Biochemist: The target is a DUF305 domain-containing protein from Cereibacter azotoformans: MMQMRHGGGAASEGFGAVMQRMQGAMMMAMAIGDPDLAFACGMIPHHQGAISIVRTVQQHGKDQTIKAMAQKMIDDQTQEIKELTDWIGQHGQR

The starting minibinder is: MSEEERERRMRELKAELIKVLEEEAAKTENPEVKEAIEKLIAVLRGEGSVFPPKAAVGEAFRRLLRAVPADSPDAEMRIDVVPLVVEILELN

Structural biologist: Every structure and binding effect here is computed, and none is measured.

Biochemist: What does K54R+R78L do to affinity for the target?

Structural biologist: It sharply reduces predicted affinity. In the binder's helix 4, Arg78 lies against target Ile44, Gln48 and Ile81 and hydrogen-bonds to Gln48, while Lys54 in helix 3 only grazes the target. Leucine cannot make that bond, a plausible cost, but the mutant has no reliable placement to inspect.

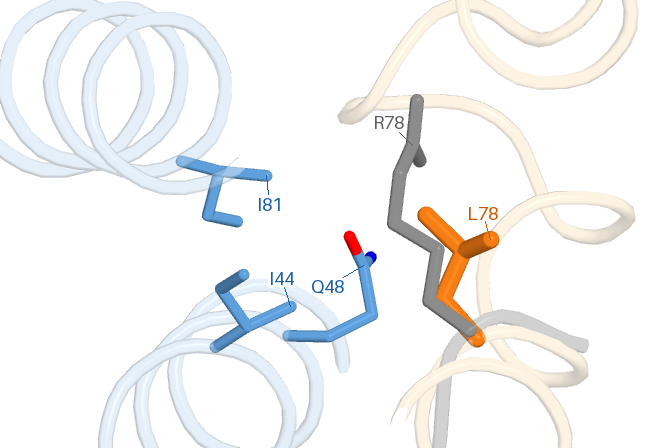
R78L beside target Ile44, Gln48 and Ile81, with the old side chain gray, the new one orange and target residues blue. These views use one predicted model apiece and draw its polar contacts as dashes; the text counts only contacts that most of the models share.

Biochemist: Tell me whether D80E gains or loses affinity.

Structural biologist: Neither; predicted affinity is about the same. Both acids form a salt bridge with target Arg21, so the extra length seems unimportant. The starting sequence remains the working design.

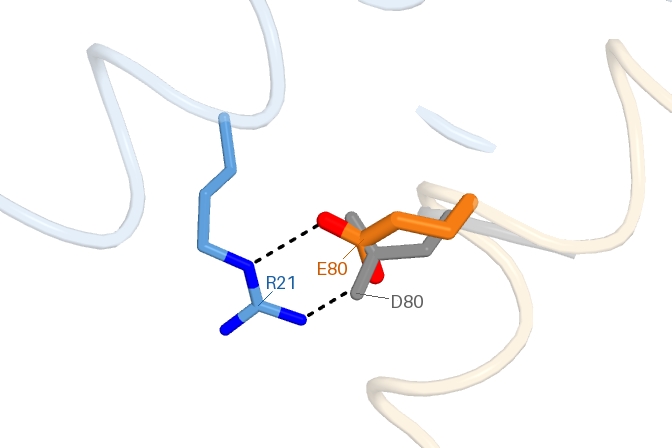
D80E beside target Arg21.

Biochemist: Is V82A+P83A worth pursuing?

Structural biologist: No, it is predicted to bind worse. In helix 4, binder Val82 rests on target Cys41 and Ile44, and Pro83 on target Ala25 and Met28. Two alanines probably leave that hydrophobic patch underfilled, though their binding arrangement is too uncertain to tell.

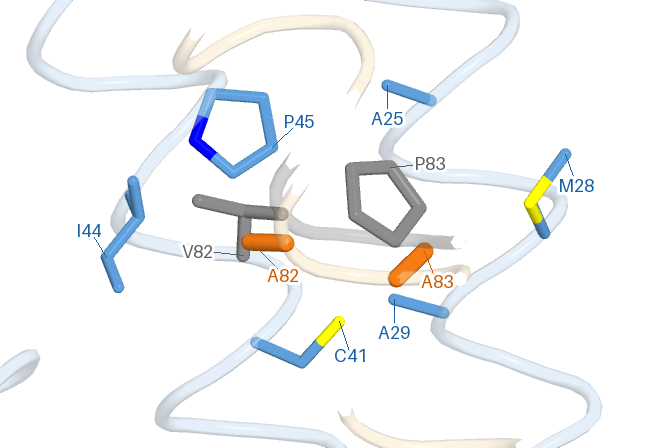
V82A and P83A with target Ala25, Met28, Cys41 and Ile44.

Biochemist: Is F61I+R78T+L84R likely to hurt the interaction?

Structural biologist: Yes, the predictions say so. Binder Phe61 covers target Thr85 and Ile88, and Leu84 brushes target Met28. The mutations remove an aromatic ring, shorten the side chain reaching target Gln48 and put a charge near a methionine. Without a dependable model of the complex, I can't single one out.

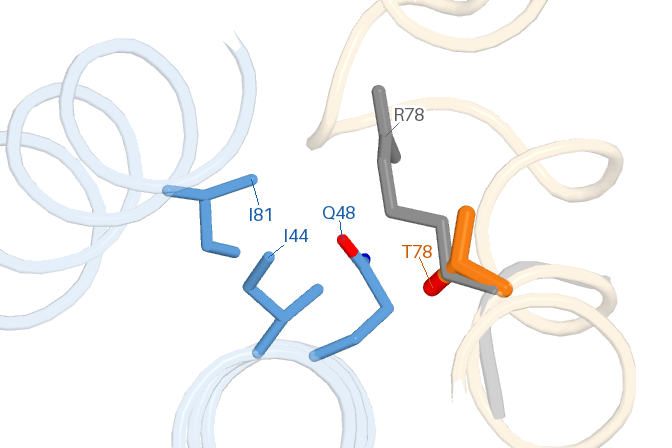
R78T with target Ile44, Gln48 and Ile81.

Biochemist: Suppose someone swaps in L65M+D80E+E87L. Is that an upgrade?

Structural biologist: Yes, a predicted upgrade, and it becomes the working design. Binder Met65 keeps leucine's contact with target Thr85, and Glu80 keeps the salt bridge. Where Glu87 hardly reaches target Met28, Leu87 settles against it. That hydrophobic pairing is a likely contributor, although it is not isolated from L65M.

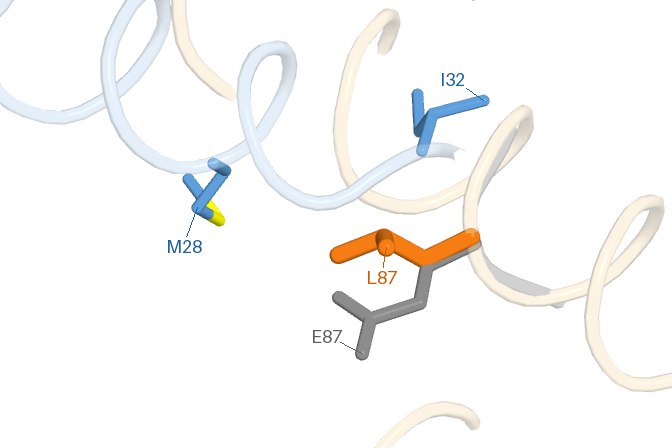
E87L with target Met28 and Ile32.

Biochemist: Would A75V+E80W disrupt binding?

Structural biologist: Yes, modelled binding suffers badly. Binder Trp80 lies on target Gly24 and Ala25 but gives up the Arg21 salt bridge. Val75 presses on target Gln48, which alanine only skims, and binder Ala70 and Arg78 lose contact with target Thr78 and Ile44, respectively. The added bulk apparently fails to repay those losses.

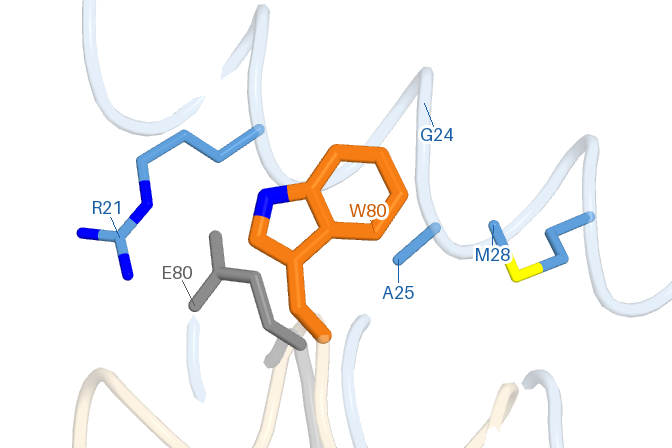
E80W with target Arg21, Gly24, Ala25 and Met28.

Biochemist: How does G58V+A75V affect affinity?

Structural biologist: It lowers predicted affinity. Binder Val58, in helix 3, reaches target Gly89 and Gln93, where glycine makes little contact. Val75 again meets target Gln48, and the same Ala70 and Arg78 contacts vanish. That repetition suggests valine at 75 crowds its neighbours.

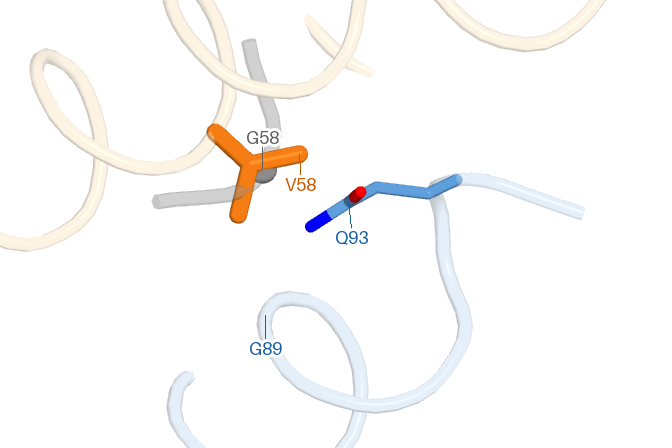
G58V with target Gly89 and Gln93.

Biochemist: Does E80D+V86I gain or lose affinity?

Structural biologist: It loses affinity in the prediction. Binder Val86 sits among target Ile32, Leu37, Cys41 and Ile88, and isoleucine adds Ala40. Asp80 retains its salt bridge, and the two acids look equivalent in the starting design, so I suspect the larger residue at 86 fits poorly despite touching more.

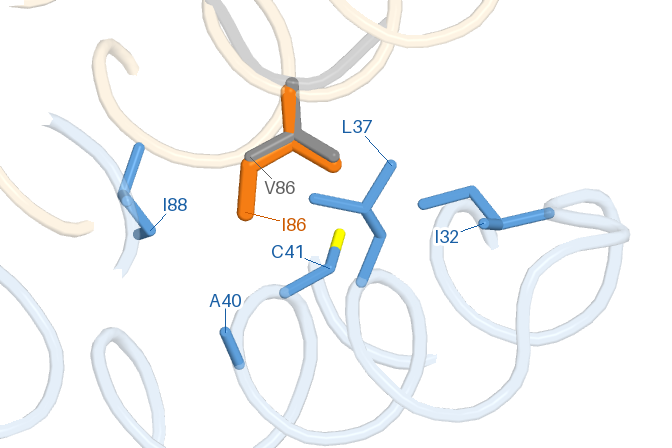
V86I with target Ile32, Leu37, Ala40, Cys41 and Ile88.

Biochemist: Is A75S+R78L worth pursuing for binding?

Structural biologist: No, it is expected to bind worse. Like alanine, binder Ser75 scarcely touches target Gln48. Leu78 loses arginine's hydrogen bond to Gln48 and its packing against target Ile44 and Ile81. Arginine probably suits this spot because it offers both a long nonpolar stem and a polar tip.

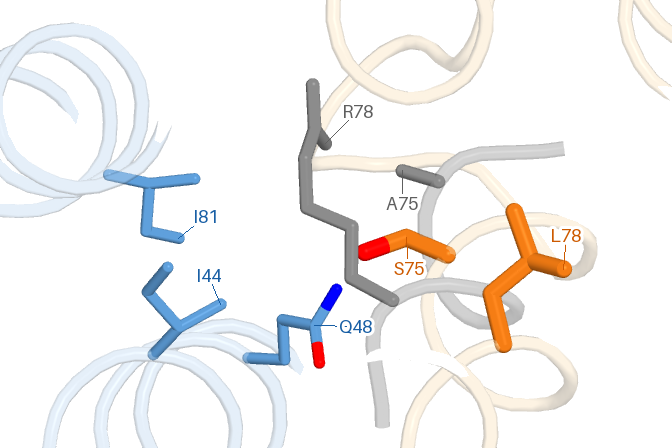
R78L and A75S with target Ile44, Gln48 and Ile81.

Biochemist: Could R62K+A75S hurt the interaction?

Structural biologist: No, the predicted interaction stays about the same. Binder Lys62 gives up arginine's contacts with target Asp86 and Gly89, while Ser75 hydrogen-bonds to target Gln48. The effects may be small or may cancel. Serine's tolerance here points further to R78L as the trouble in the previous design. Neither mutation is kept.

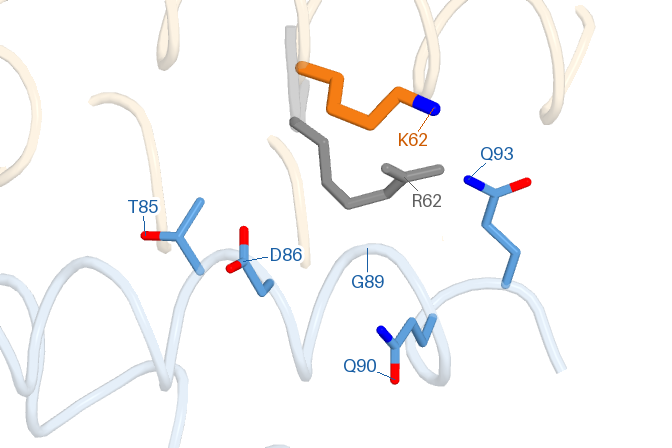
R62K with target Asp86 and Gly89.

Biochemist: Would A55G+P83I be an upgrade?

Structural biologist: No, a predicted downgrade. Binder position 55 only grazes target Gln93 either way. Ile83 keeps proline's contacts with target Ala25 and Met28 and adds Ala29, Ile32 and Cys41, so the contacts don't explain the loss. Glycine might loosen helix 3, or proline's shape might matter in helix 4.

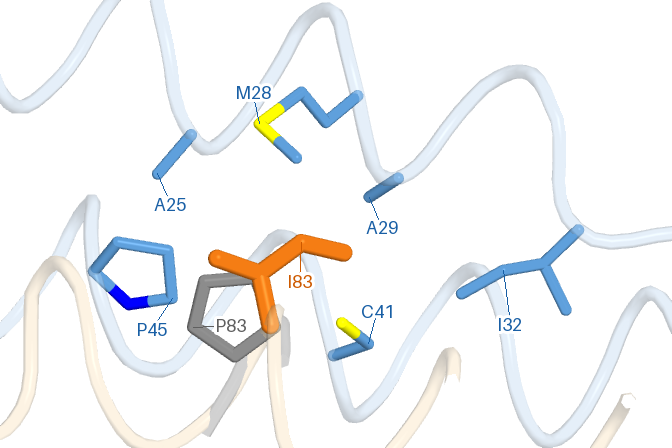
P83I with target Ala25, Met28, Ala29, Ile32 and Cys41.

Biochemist: Does E76D+E80T disrupt binding?

Structural biologist: Yes, computed binding weakens. Binder Glu76 and Glu80 both form salt bridges with target Arg21, and position 76 also has a backbone hydrogen bond to it. Asp76 keeps only its hydrogen bond to target Ser52, and Thr80 finds no lasting partner. Letting go of Arg21 altogether is the likely cost.

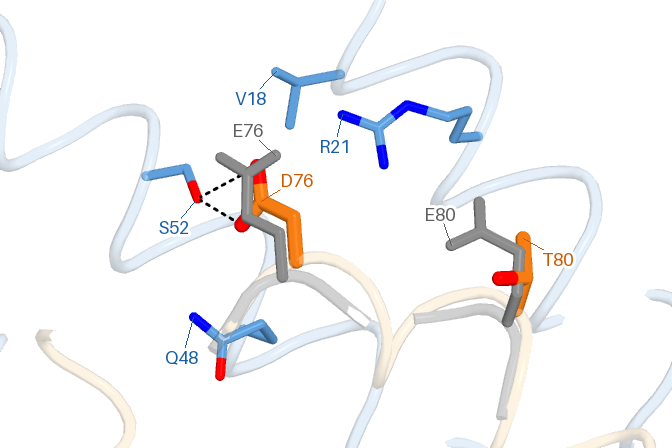
E76D and E80T with target Arg21 and Ser52.

Biochemist: What does E90D do to affinity?

Structural biologist: It raises predicted affinity and joins the working design. Near the end of helix 4, binder Glu90 rests on target Ile32, whereas Asp90 rests on target Leu37. The charge is unchanged, so the shorter side chain presumably fits better beside the target's loop.

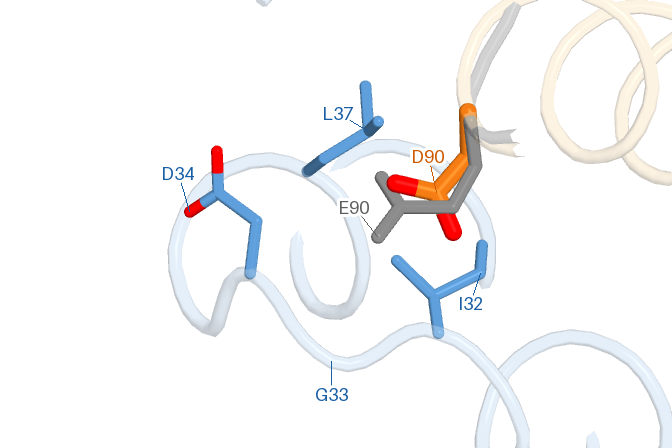
E90D with target Ile32, Gly33, Asp34 and Leu37.

Biochemist: Tell me whether E76D+P83I gains or loses affinity.

Structural biologist: It loses a great deal of predicted affinity. Binder Asp76 keeps the hydrogen bonds to target Arg21 and Ser52 but not the salt bridge. Ile83 adds target Ala29 and Cys41, while binder Leu87 comes off target Met28. Isoleucine may disturb the neighbouring packing, but both mutations appear in earlier weaker designs, so neither can be blamed alone.

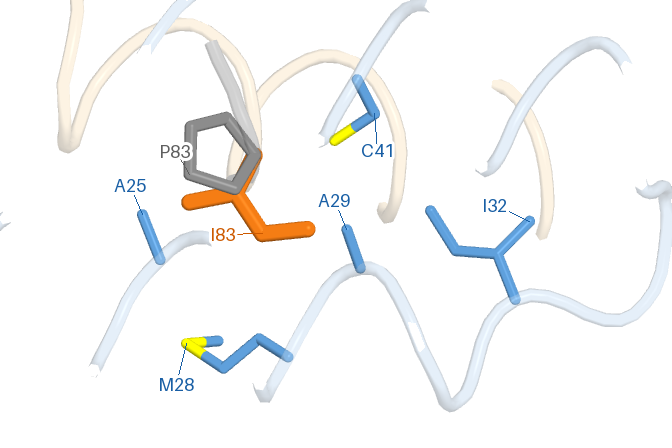
P83I with target Ala25, Met28, Ala29, Ile32 and Cys41.

Biochemist: Is A70P+I79M worth pursuing?

Structural biologist: Yes, it is predicted to bind better, and it becomes the working design. In the loop before helix 4, binder Pro70 adds target Ile51 and Ile81 to alanine's contact with Thr78, and the backbone hydrogen bond moves from target Arg55 to Gln48. Binder Met79 keeps isoleucine's contacts with target Arg21, Pro45 and Gln48 and also reaches Met22. A stiffer loop and a more adaptable hydrophobic side chain could each help.

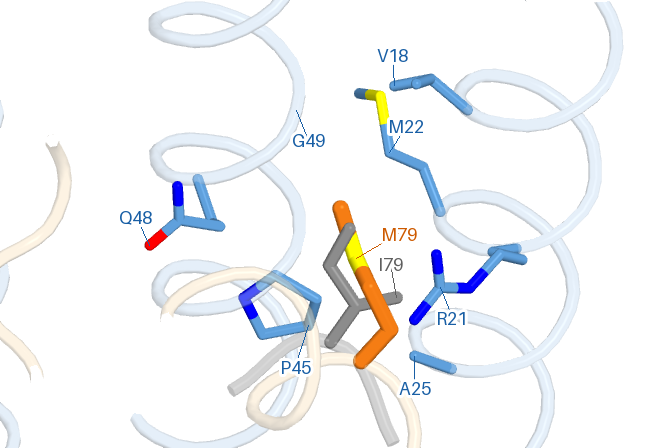
I79M with target Arg21, Met22, Pro45 and Gln48.

Biochemist: Is M65F+D90Q likely to hurt?

Structural biologist: No, modelled binding hardly changes, and the working design stays. Binder Phe65 largely loses methionine's contact with target Thr85, and the salt bridge from binder Arg66 to target Asp86 disappears. Gln90 keeps target Ile32, leaves Leu37 and hydrogen-bonds to the backbone of Gly33, perhaps offsetting the losses.

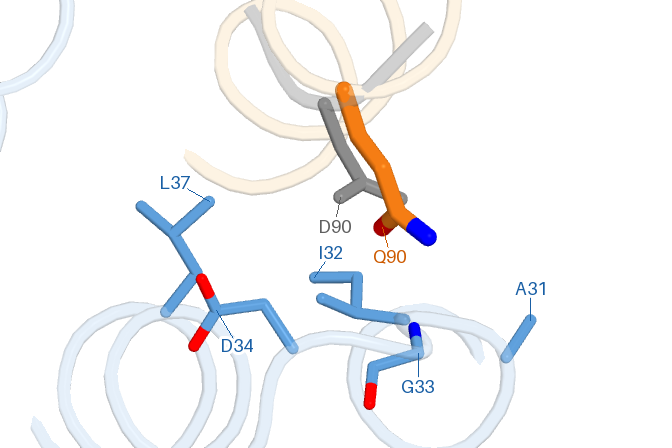
D90Q with target Ile32, Gly33 and Leu37.

Biochemist: Suppose E76V+V86G goes in. Is that an upgrade?

Structural biologist: Yes, a predicted upgrade, and it takes over as the working design. Binder Val76 loses the salt bridge to target Arg21 and the bond to Ser52, but packs against Arg21 and keeps the backbone hydrogen bond, while Glu80 still supplies the charge. Gly86 gives up most of valine's packing, yet binder Pro83 gains target Ala29, and Leu87 gains target Ala31 and Ile32. Removing bulk may let helix 4 settle differently, though either mutation could drive the gain.

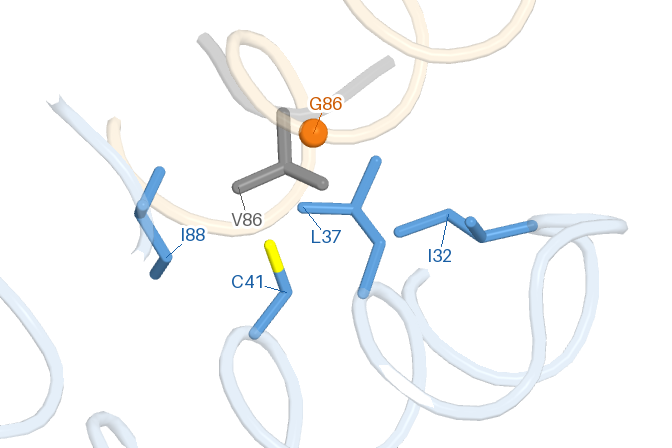
V86G with target Ile32, Leu37, Cys41 and Ile88.

Biochemist: Would G86N disrupt binding?

Structural biologist: Yes, severely, according to the prediction. Binder Asn86 pushes against target Leu37 and Cys41, which glycine hardly touches. The binder shifts, and its Lys54, Phe61 and Arg62 lose packing on target Gly92, Thr85 and Asp86, respectively. A polar amide probably suits this tight, hydrophobic spot poorly.

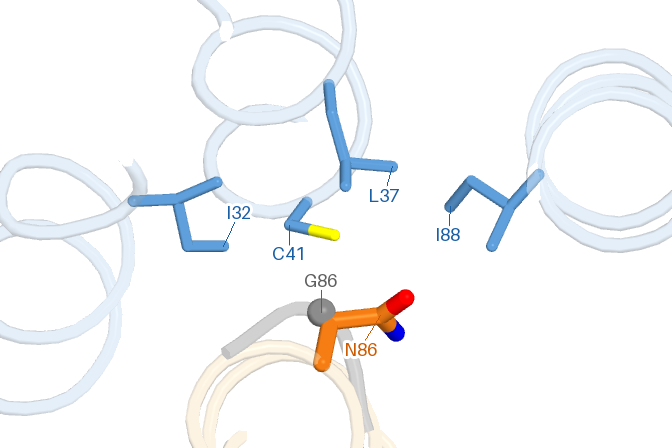
G86N with target Ile32, Leu37, Cys41 and Ile88.

Biochemist: Which design comes out best overall?

Structural biologist: The one carrying L65M+A70P+E76V+I79M+D80E+V86G+E87L+E90D. Its interface is confidently modelled, and it is predicted to bind far better than the start: MSEEERERRMRELKAELIKVLEEEAAKTENPEVKEAIEKLIAVLRGEGSVFPPKAAVGEAFRRLMRAVPPDSPDAVMRMEVVPLVGLILDLN

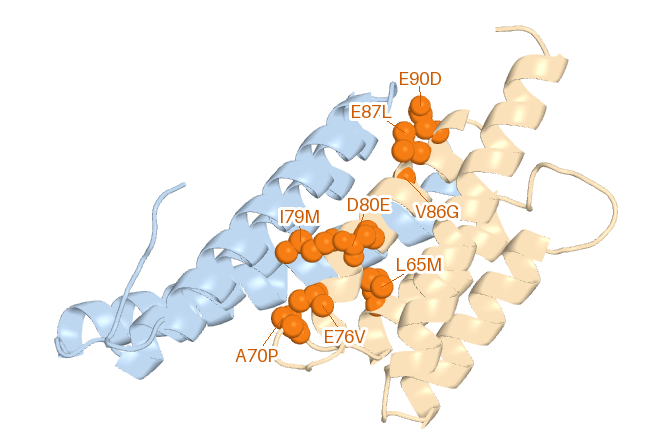
The whole final complex, with the target pale blue, the binder pale orange and side chains that differ from the start as orange spheres.

Biochemist: So what does this target want from a binder?

Structural biologist: The predictions favor a closely fitted, largely hydrophobic helix 4 with a few polar anchors. On the binder, that means Met79 against target Met22 and Pro45, Val82 against Cys41 and Ile44, Pro83 against Ala25 and Met28, and Leu87 against Met28 and Ile32. Binder Arg78 reaches target Gln48, an acid at 80 pairs with target Arg21, and a short acid at 90 meets the target's loop around Gly33. Alongside, binder Pro70 covers target Ile51 and Thr78, Phe61 and Met65 cover target Thr85, and Arg62 and Arg66 pair with target Asp86.

The predictions disfavor replacing binder Arg78 or Pro83, leaving target Arg21 without an acidic partner, and putting valine at binder position 75 or isoleucine or asparagine at 86. Most of those lessons come from combined mutations and remain tentative, but together they favor a good fit over simply touching more of the target.